The nanobody in this design run covers a patch of a Pseudomonas YgiT-type zinc finger protein where a helix displays leucine and methionine side chains among acidic ones, with strands and loops alongside. All structures and binding outcomes here are computed, not measured.

Target sequence: MNCLICVGVAERIQCHGPWEERDCPECGRYRVSDELLLTLMDQGQIFDVIKTRNWLESQRKEGVTPSIEVHEALLLL

Starting nanobody: QVQLQESGGGLVQAGGSLRLSCAASGYTEGIYITGWYRQAPGKEREFVAAIFKNGRIKYADSVKGRFTISRDNAKNTVYLQMNSLKPEDTAVYYCAALDLGYYIKAYWGQGTQVTVSS

Here is the predicted structure of the unmutated complex.
Amino acid sequence: MNCLICVGVAERIQCHGPWEERDCPECGRYRVSDELLLTLMDQGQIFDVIKTRNWLESQRKEGVTPSIEVHEALLLL
Amino acid sequence: QVQLQESGGGLVQAGGSLRLSCAASGYTEGIYITGWYRQAPGKEREFVAAIFKNGRIKYADSVKGRFTISRDNAKNTVYLQMNSLKPEDTAVYYCAALDLGYYIKAYWGQGTQVTVSS
Repeated sequence: MNCLICVGVAERIQCHGPWEERDCPECGRYRVSDELLLTLMDQGQIFDVIKTRNWLESQRKEGVTPSIEVHEALLLL
Repeated sequence: QVQLQESGGGLVQAGGSLRLSCAASGYTEGIYITGWYRQAPGKEREFVAAIFKNGRIKYADSVKGRFTISRDNAKNTVYLQMNSLKPEDTAVYYCAALDLGYYIKAYWGQGTQVTVSS
């Protein structure tokens, strides 16, 4: 399964909530909300890899899997 | 590549029903979301309904209870059953799919006109 951010090989984490979850060797473990995925479909946008990795790292201090929501997404123009 | 073909649009009286179909072809194994959007003249395109690969379904509030999305995996086809149609449902309806295979990529159909007369 591919990482949704960098397209490298990642582990898909089975989940029951309104998100997709991956554990990527390069980007770490993260969630992407269903609302963000729908937005990406609507707008045809993709993640900025470096900015998104930096944001994910900033969110990891509490041991909680960071979830990327629509207003937090760092996308290529 | 994925190609999407809509069908089932048309003219219908208020209170009536239509069923839209979206047939997908090409390399469809990476499709994670298939959904419907609509755009009325002079308005922004808006979300209508989506079905996820794991079977999760989402509707816009304006269509809940009236529209039903479903999927036939053997035919690679997603349906939108539209019941209790109102004039405000008049729009061009677009099928869209989000592929999460090698790249995140959205595919769109050409659209089908739905016109609900009062």

Numbering is sequential along each chain, rather than by an antibody scheme. Substitutions are always in the binder, and the residues they touch belong to the target. Each variant is built on and compared with the reference, the best design so far.

We begin with Y to I at position 32 (CDR1) and F to L at position 52 (CDR2). The tyrosine hydrogen-bonds to target E20 and touches L37, while the phenylalanine lies against D34 and L38. Predicted affinity is about the same, so the reference stays. I32 trades E20 for M1 and L52 keeps only D34, suggesting that neither ring is indispensable here.

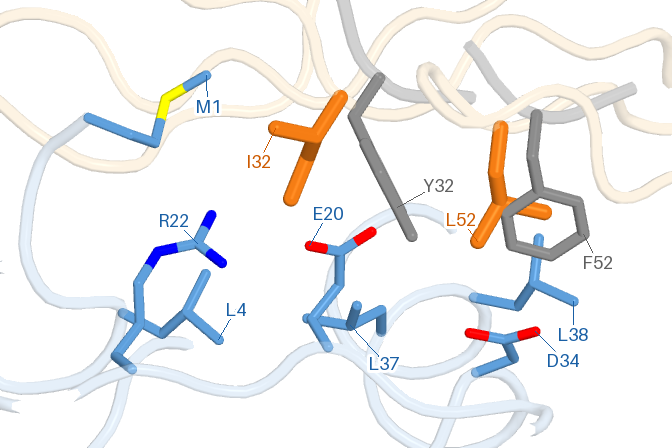
Y to I at position 32 and F to L at position 52 near target M1, E20, D34, L37 and L38, with old side chains gray, new ones orange and target residues blue. These views use one predicted model apiece and draw its polar contacts as dashes; the text goes by what most predictions agree on, which may be fewer bonds.

In CDR3, A to V at position 96 is paired with D to A at position 99. The alanine touches target M41, and the aspartate has no steady partner. This variant comes out ahead in the prediction and becomes the reference. V96 still meets M41, A99 makes no lasting contact, and binder L98 gains target L40. Shedding a negative charge near an acidic surface may help, though neither substitution is tested alone.

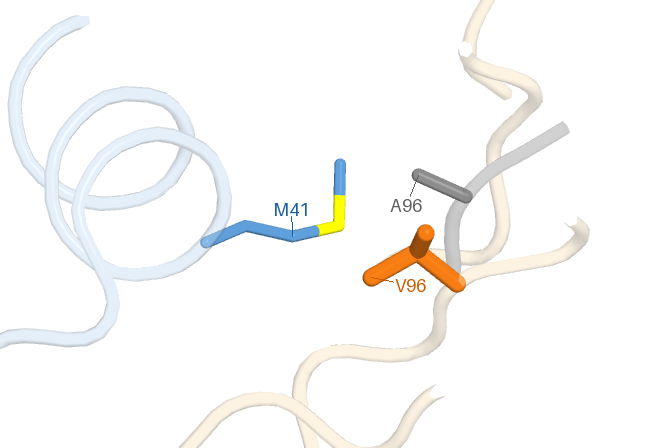
A to V at position 96, beside target M41.

K to Y at position 58 (CDR2) replaces a lysine that forms a salt bridge with target E35 and touches L38. It comes with V to A at position 96, restoring the alanine beside M41. The pair is predicted to boost binding and is carried forward. Y58 hydrogen-bonds to D34 and rests against D34 and L38, so a ring with a polar tip seems to suit this mixed surface. Binder R56 also gains a salt bridge to target E20.

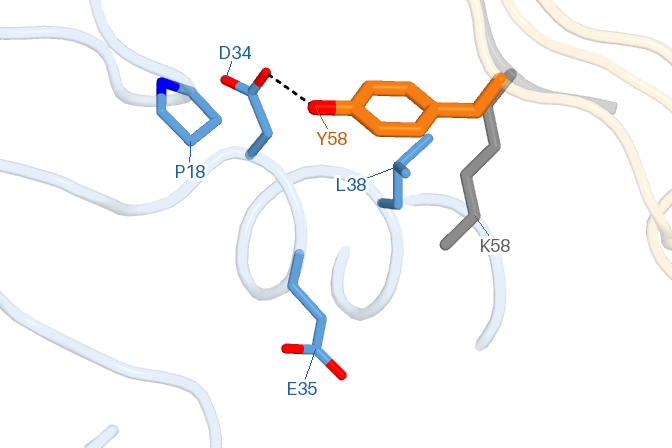
K to Y at position 58, with target D34, E35 and L38.

Next come A to Y at position 96 and Y to F at position 103, CDR3 residues that touch target M41 and I46 respectively. The predicted effect is strongly negative. The complex cannot be modelled with confidence, leaving no new contacts to read. A space that takes alanine or valine may be too tight for tyrosine.

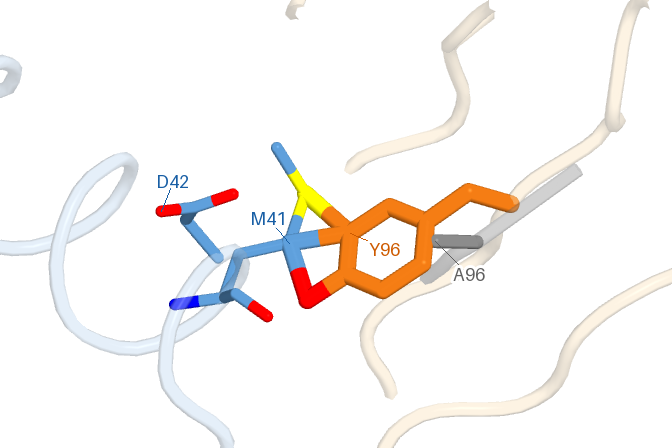
A to Y at position 96, near target M41 and D42.

I to V at position 33 (CDR1) shortens a side chain spanning target L37, L38 and M41, while K to V at position 105 (CDR3) replaces one that grazes I46. The pair is predicted to be tolerated, without displacing the reference. V33 keeps only M41, but V105 settles against I46, so loss and gain may cancel.

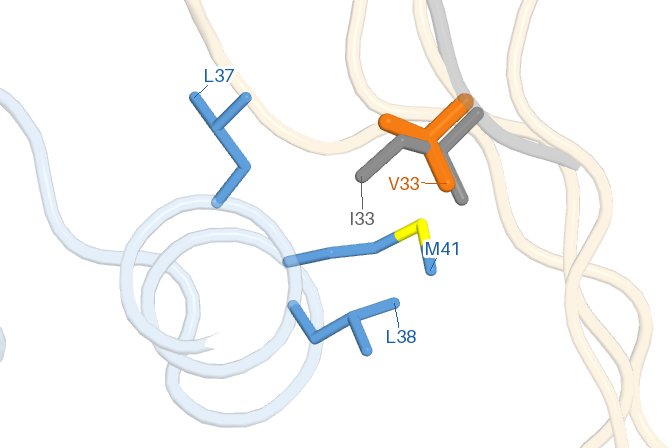
I to V at position 33, with target L37, L38 and M41.

G to L at position 35 (CDR1) and Y to W at position 102 (CDR3) enlarge residues that just brush target M41 and V7 respectively. Predicted affinity is much lower. W102 remains peripheral, and L35 presses on M41 while binder I33 and A96 lose it. The leucine probably crowds out its neighbors.

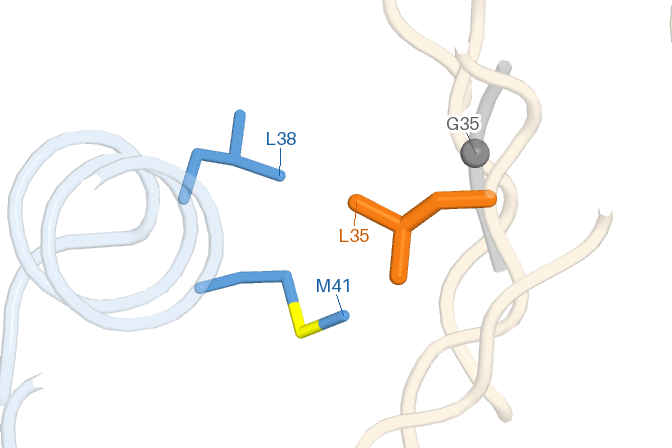
G to L at position 35, near target L38 and M41.

Another variant combines G to Y at position 35, beside target M41, with R to W at position 56 (CDR2). The arginine forms salt bridges with E20 and D34, hydrogen-bonds to the G17 and W19 backbone, and touches P18. The variant falls far behind in the prediction, with no reliable binding arrangement. Crowding at 35, loss of charge at 56, or both could be responsible.

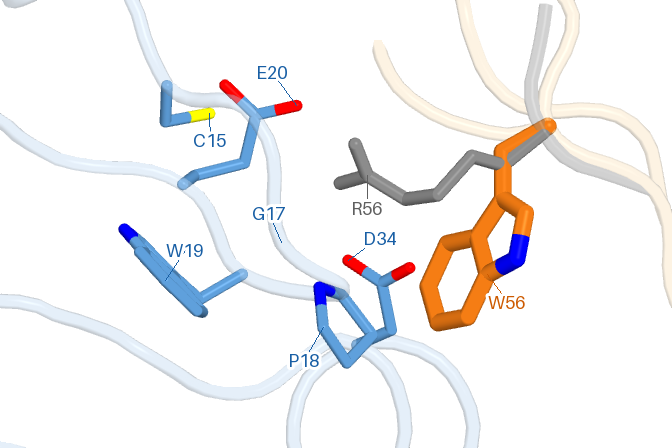
R to W at position 56, laid onto the reference's pose, with target G17, P18, W19, E20 and D34.

Y to P at position 58 removes the ring touching target D34 and L38, and L to R at position 100 (CDR3) replaces a leucine against N2 and V7. Together they are predicted to diminish binding. R100 keeps both partners, whereas P58 hardly reaches L38 and loses D34, making the proline the likelier cause.

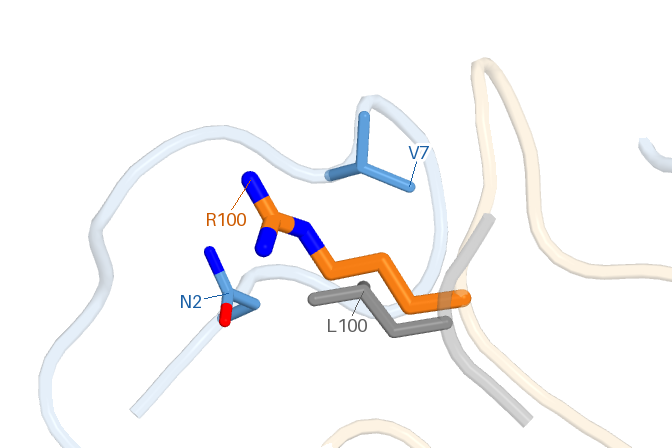
L to R at position 100, beside target N2 and V7.

R to L at position 56, the arginine bridging target E20 and D34, is joined by Y to F at position 103, against I46. The predicted effect is negative. F103 retains I46, but L56 only skims P18 and D34, and binder Y58 loses its hydrogen bond. This acidic corner appears to favor a positive charge.

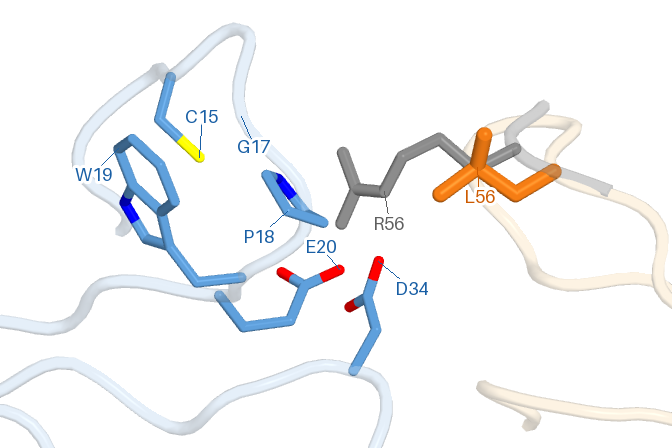
R to L at position 56, with target P18, W19, E20 and D34.

Y to N at position 58, beside target D34 and L38, accompanies I to Y at position 104 (CDR3), which sits against L4 and V7. The combination is predicted to be severely damaging. N58 retains only L38 and Y104 only L4. Each apparently fits its site less fully, and new hydrogen bonds from binder Y32 to target E20 and R22 do not compensate.

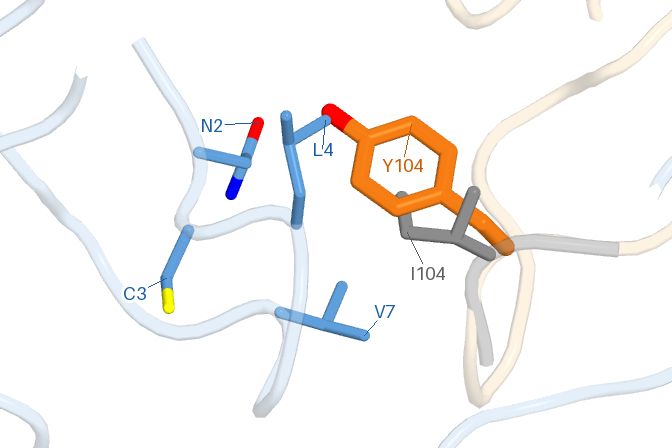
I to Y at position 104, near target L4 and V7.

G to D at position 35 adds a charge beside target M41, and L to F at position 100 puts a ring where leucine meets N2 and V7. Predicted affinity is lower. F100 adds L4 to its partners, while D35 contacts M41 and binder Y37 loses it. A carboxylate against methionine is plausibly costly, and again the glycine's replacement seems to displace a neighbor.

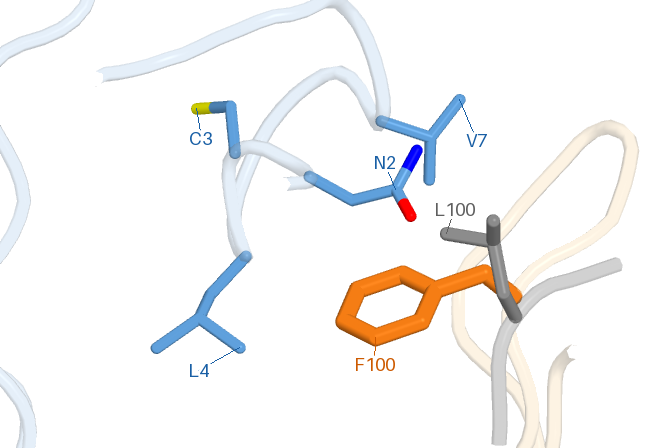
L to F at position 100, with target N2, L4 and V7.

Y to W at position 58, against target D34 and L38, comes with L to Q at position 98 (CDR3), whose leucine touches L37, L40 and M41. This variant comes out far behind in the prediction. W58 preserves the tyrosine's contacts, hydrogen bond included, but Q98 keeps only M41. That points toward a poor match between the polar amide and the hydrophobic helix face.

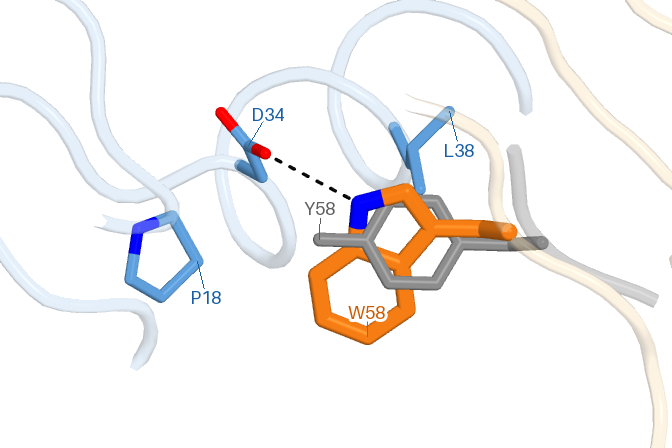
Y to W at position 58, with target P18, D34 and L38.

L to N at position 98 changes the same contact with target L37, L40 and M41, this time alongside Y to L at position 103, next to I46. The pair is predicted to diminish binding sharply. N98 holds only M41, L103 shifts to L4, and binder I104 takes over I46. CDR3 seems to sit differently, and either substitution could contribute.

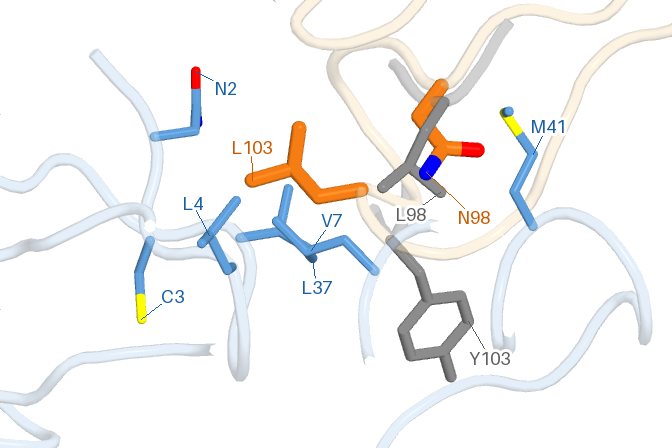
L to N at position 98 and Y to L at position 103, with the old binder laid onto the new pose, near target L4, L37 and M41.

In CDR2, F to Y at position 52 alters a ring lying across target D34, L37 and L38, and N to D at position 54 alters a residue at the fringe of E20. The variant comes out behind in the prediction. Y52 hydrogen-bonds to the D34 backbone but leaves both leucines, and D54 sits close to the like-charged E20. Since leucine at 52 was tolerated earlier with similarly reduced contact, repulsion is a reasonable suspect.

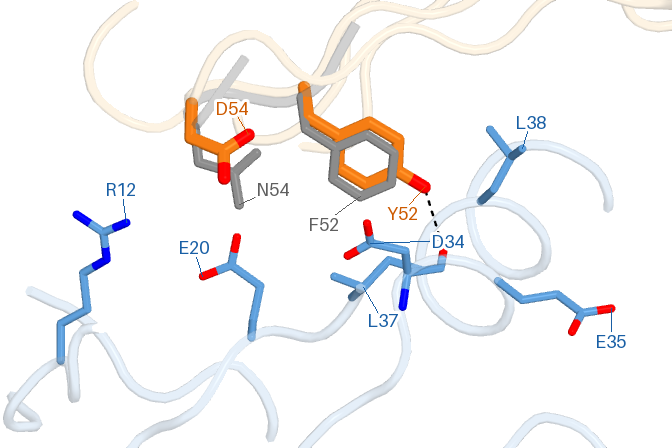
F to Y at position 52 and N to D at position 54, with target E20, D34, L37 and L38.

Y to L at position 32, where the tyrosine now touches target L4, is combined with N to S at position 54, near E20. The pair is predicted to be advantageous and becomes the reference. L32 keeps L4, and S54 lightly brushes R12 and E20, which does little to explain the gain. Binder Y103 and K105 pick up target L76 and I46 respectively, perhaps reflecting a better overall fit.

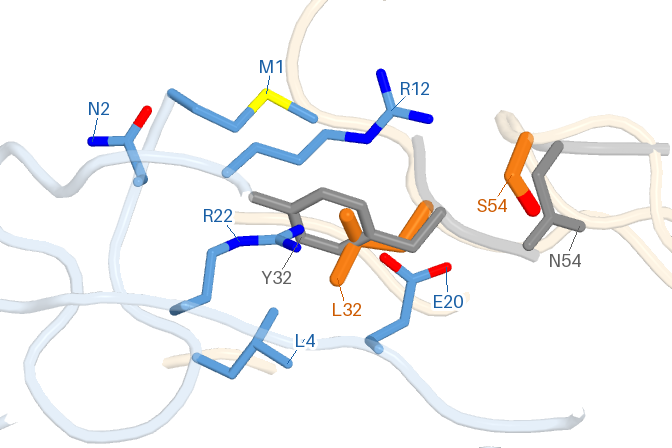
Y to L at position 32 and N to S at position 54, with target L4, R12 and E20.

L to F at position 32, against target L4, is tried with L to R at position 98, against L37, L40 and M41. The predicted effect is heavily negative. F32 adds L37, while R98 loses it and hydrogen-bonds to the L40 and Q45 backbone. Those bonds probably cannot repay the cost of placing a charge on a hydrophobic patch.

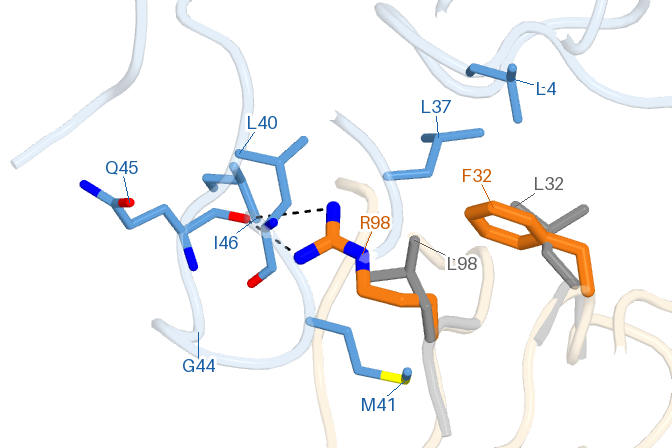
L to R at position 98 and L to F at position 32, with target L4, L37, L40, M41 and Q45.

The best design overall carries Y to L at position 32, N to S at position 54, K to Y at position 58 and D to A at position 99. It comes out far ahead of the start in the prediction, with a confidently modelled interface.

Final nanobody: QVQLQESGGGLVQAGGSLRLSCAASGYTEGILITGWYRQAPGKEREFVAAIFKSGRIYYADSVKGRFTISRDNAKNTVYLQMNSLKPEDTAVYYCAALALGYYIKAYWGQGTQVTVSS

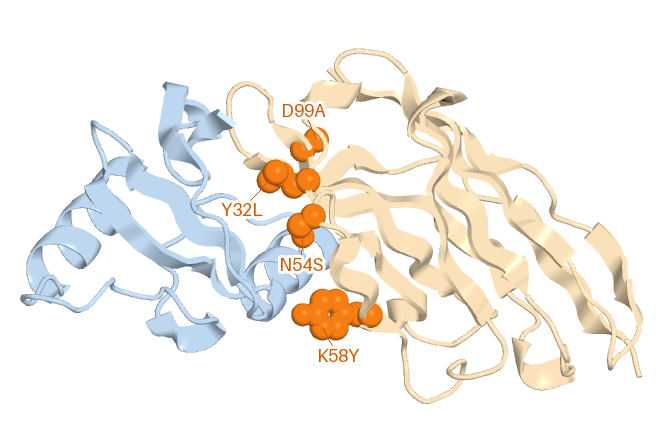
The final complex, target pale blue and binder pale orange, with side chains that differ from the start shown as orange spheres.

Because substitutions came in pairs, the lessons for single positions are inferences. The predictions favor hydrophobic cover over target L37, L38, L40 and M41, supplied by binder I33, F52 and especially L98. Beside target M41 they favor small residues: glycine at 35, and alanine or valine at 96. The acidic edge at target E20 and D34 suits arginine at 56, with tyrosine at 58 spanning D34 and L38, and a small neutral residue at 54. Binder L32, L100 and I104 cover the target's N2, L4 and V7, while Y103 meets I46 and L76.

The predictions argue against polar or charged residues at 98, any of the tested replacements for glycine at 35, a bulky ring at 96, an acid near target E20, and giving up the arginine at 56.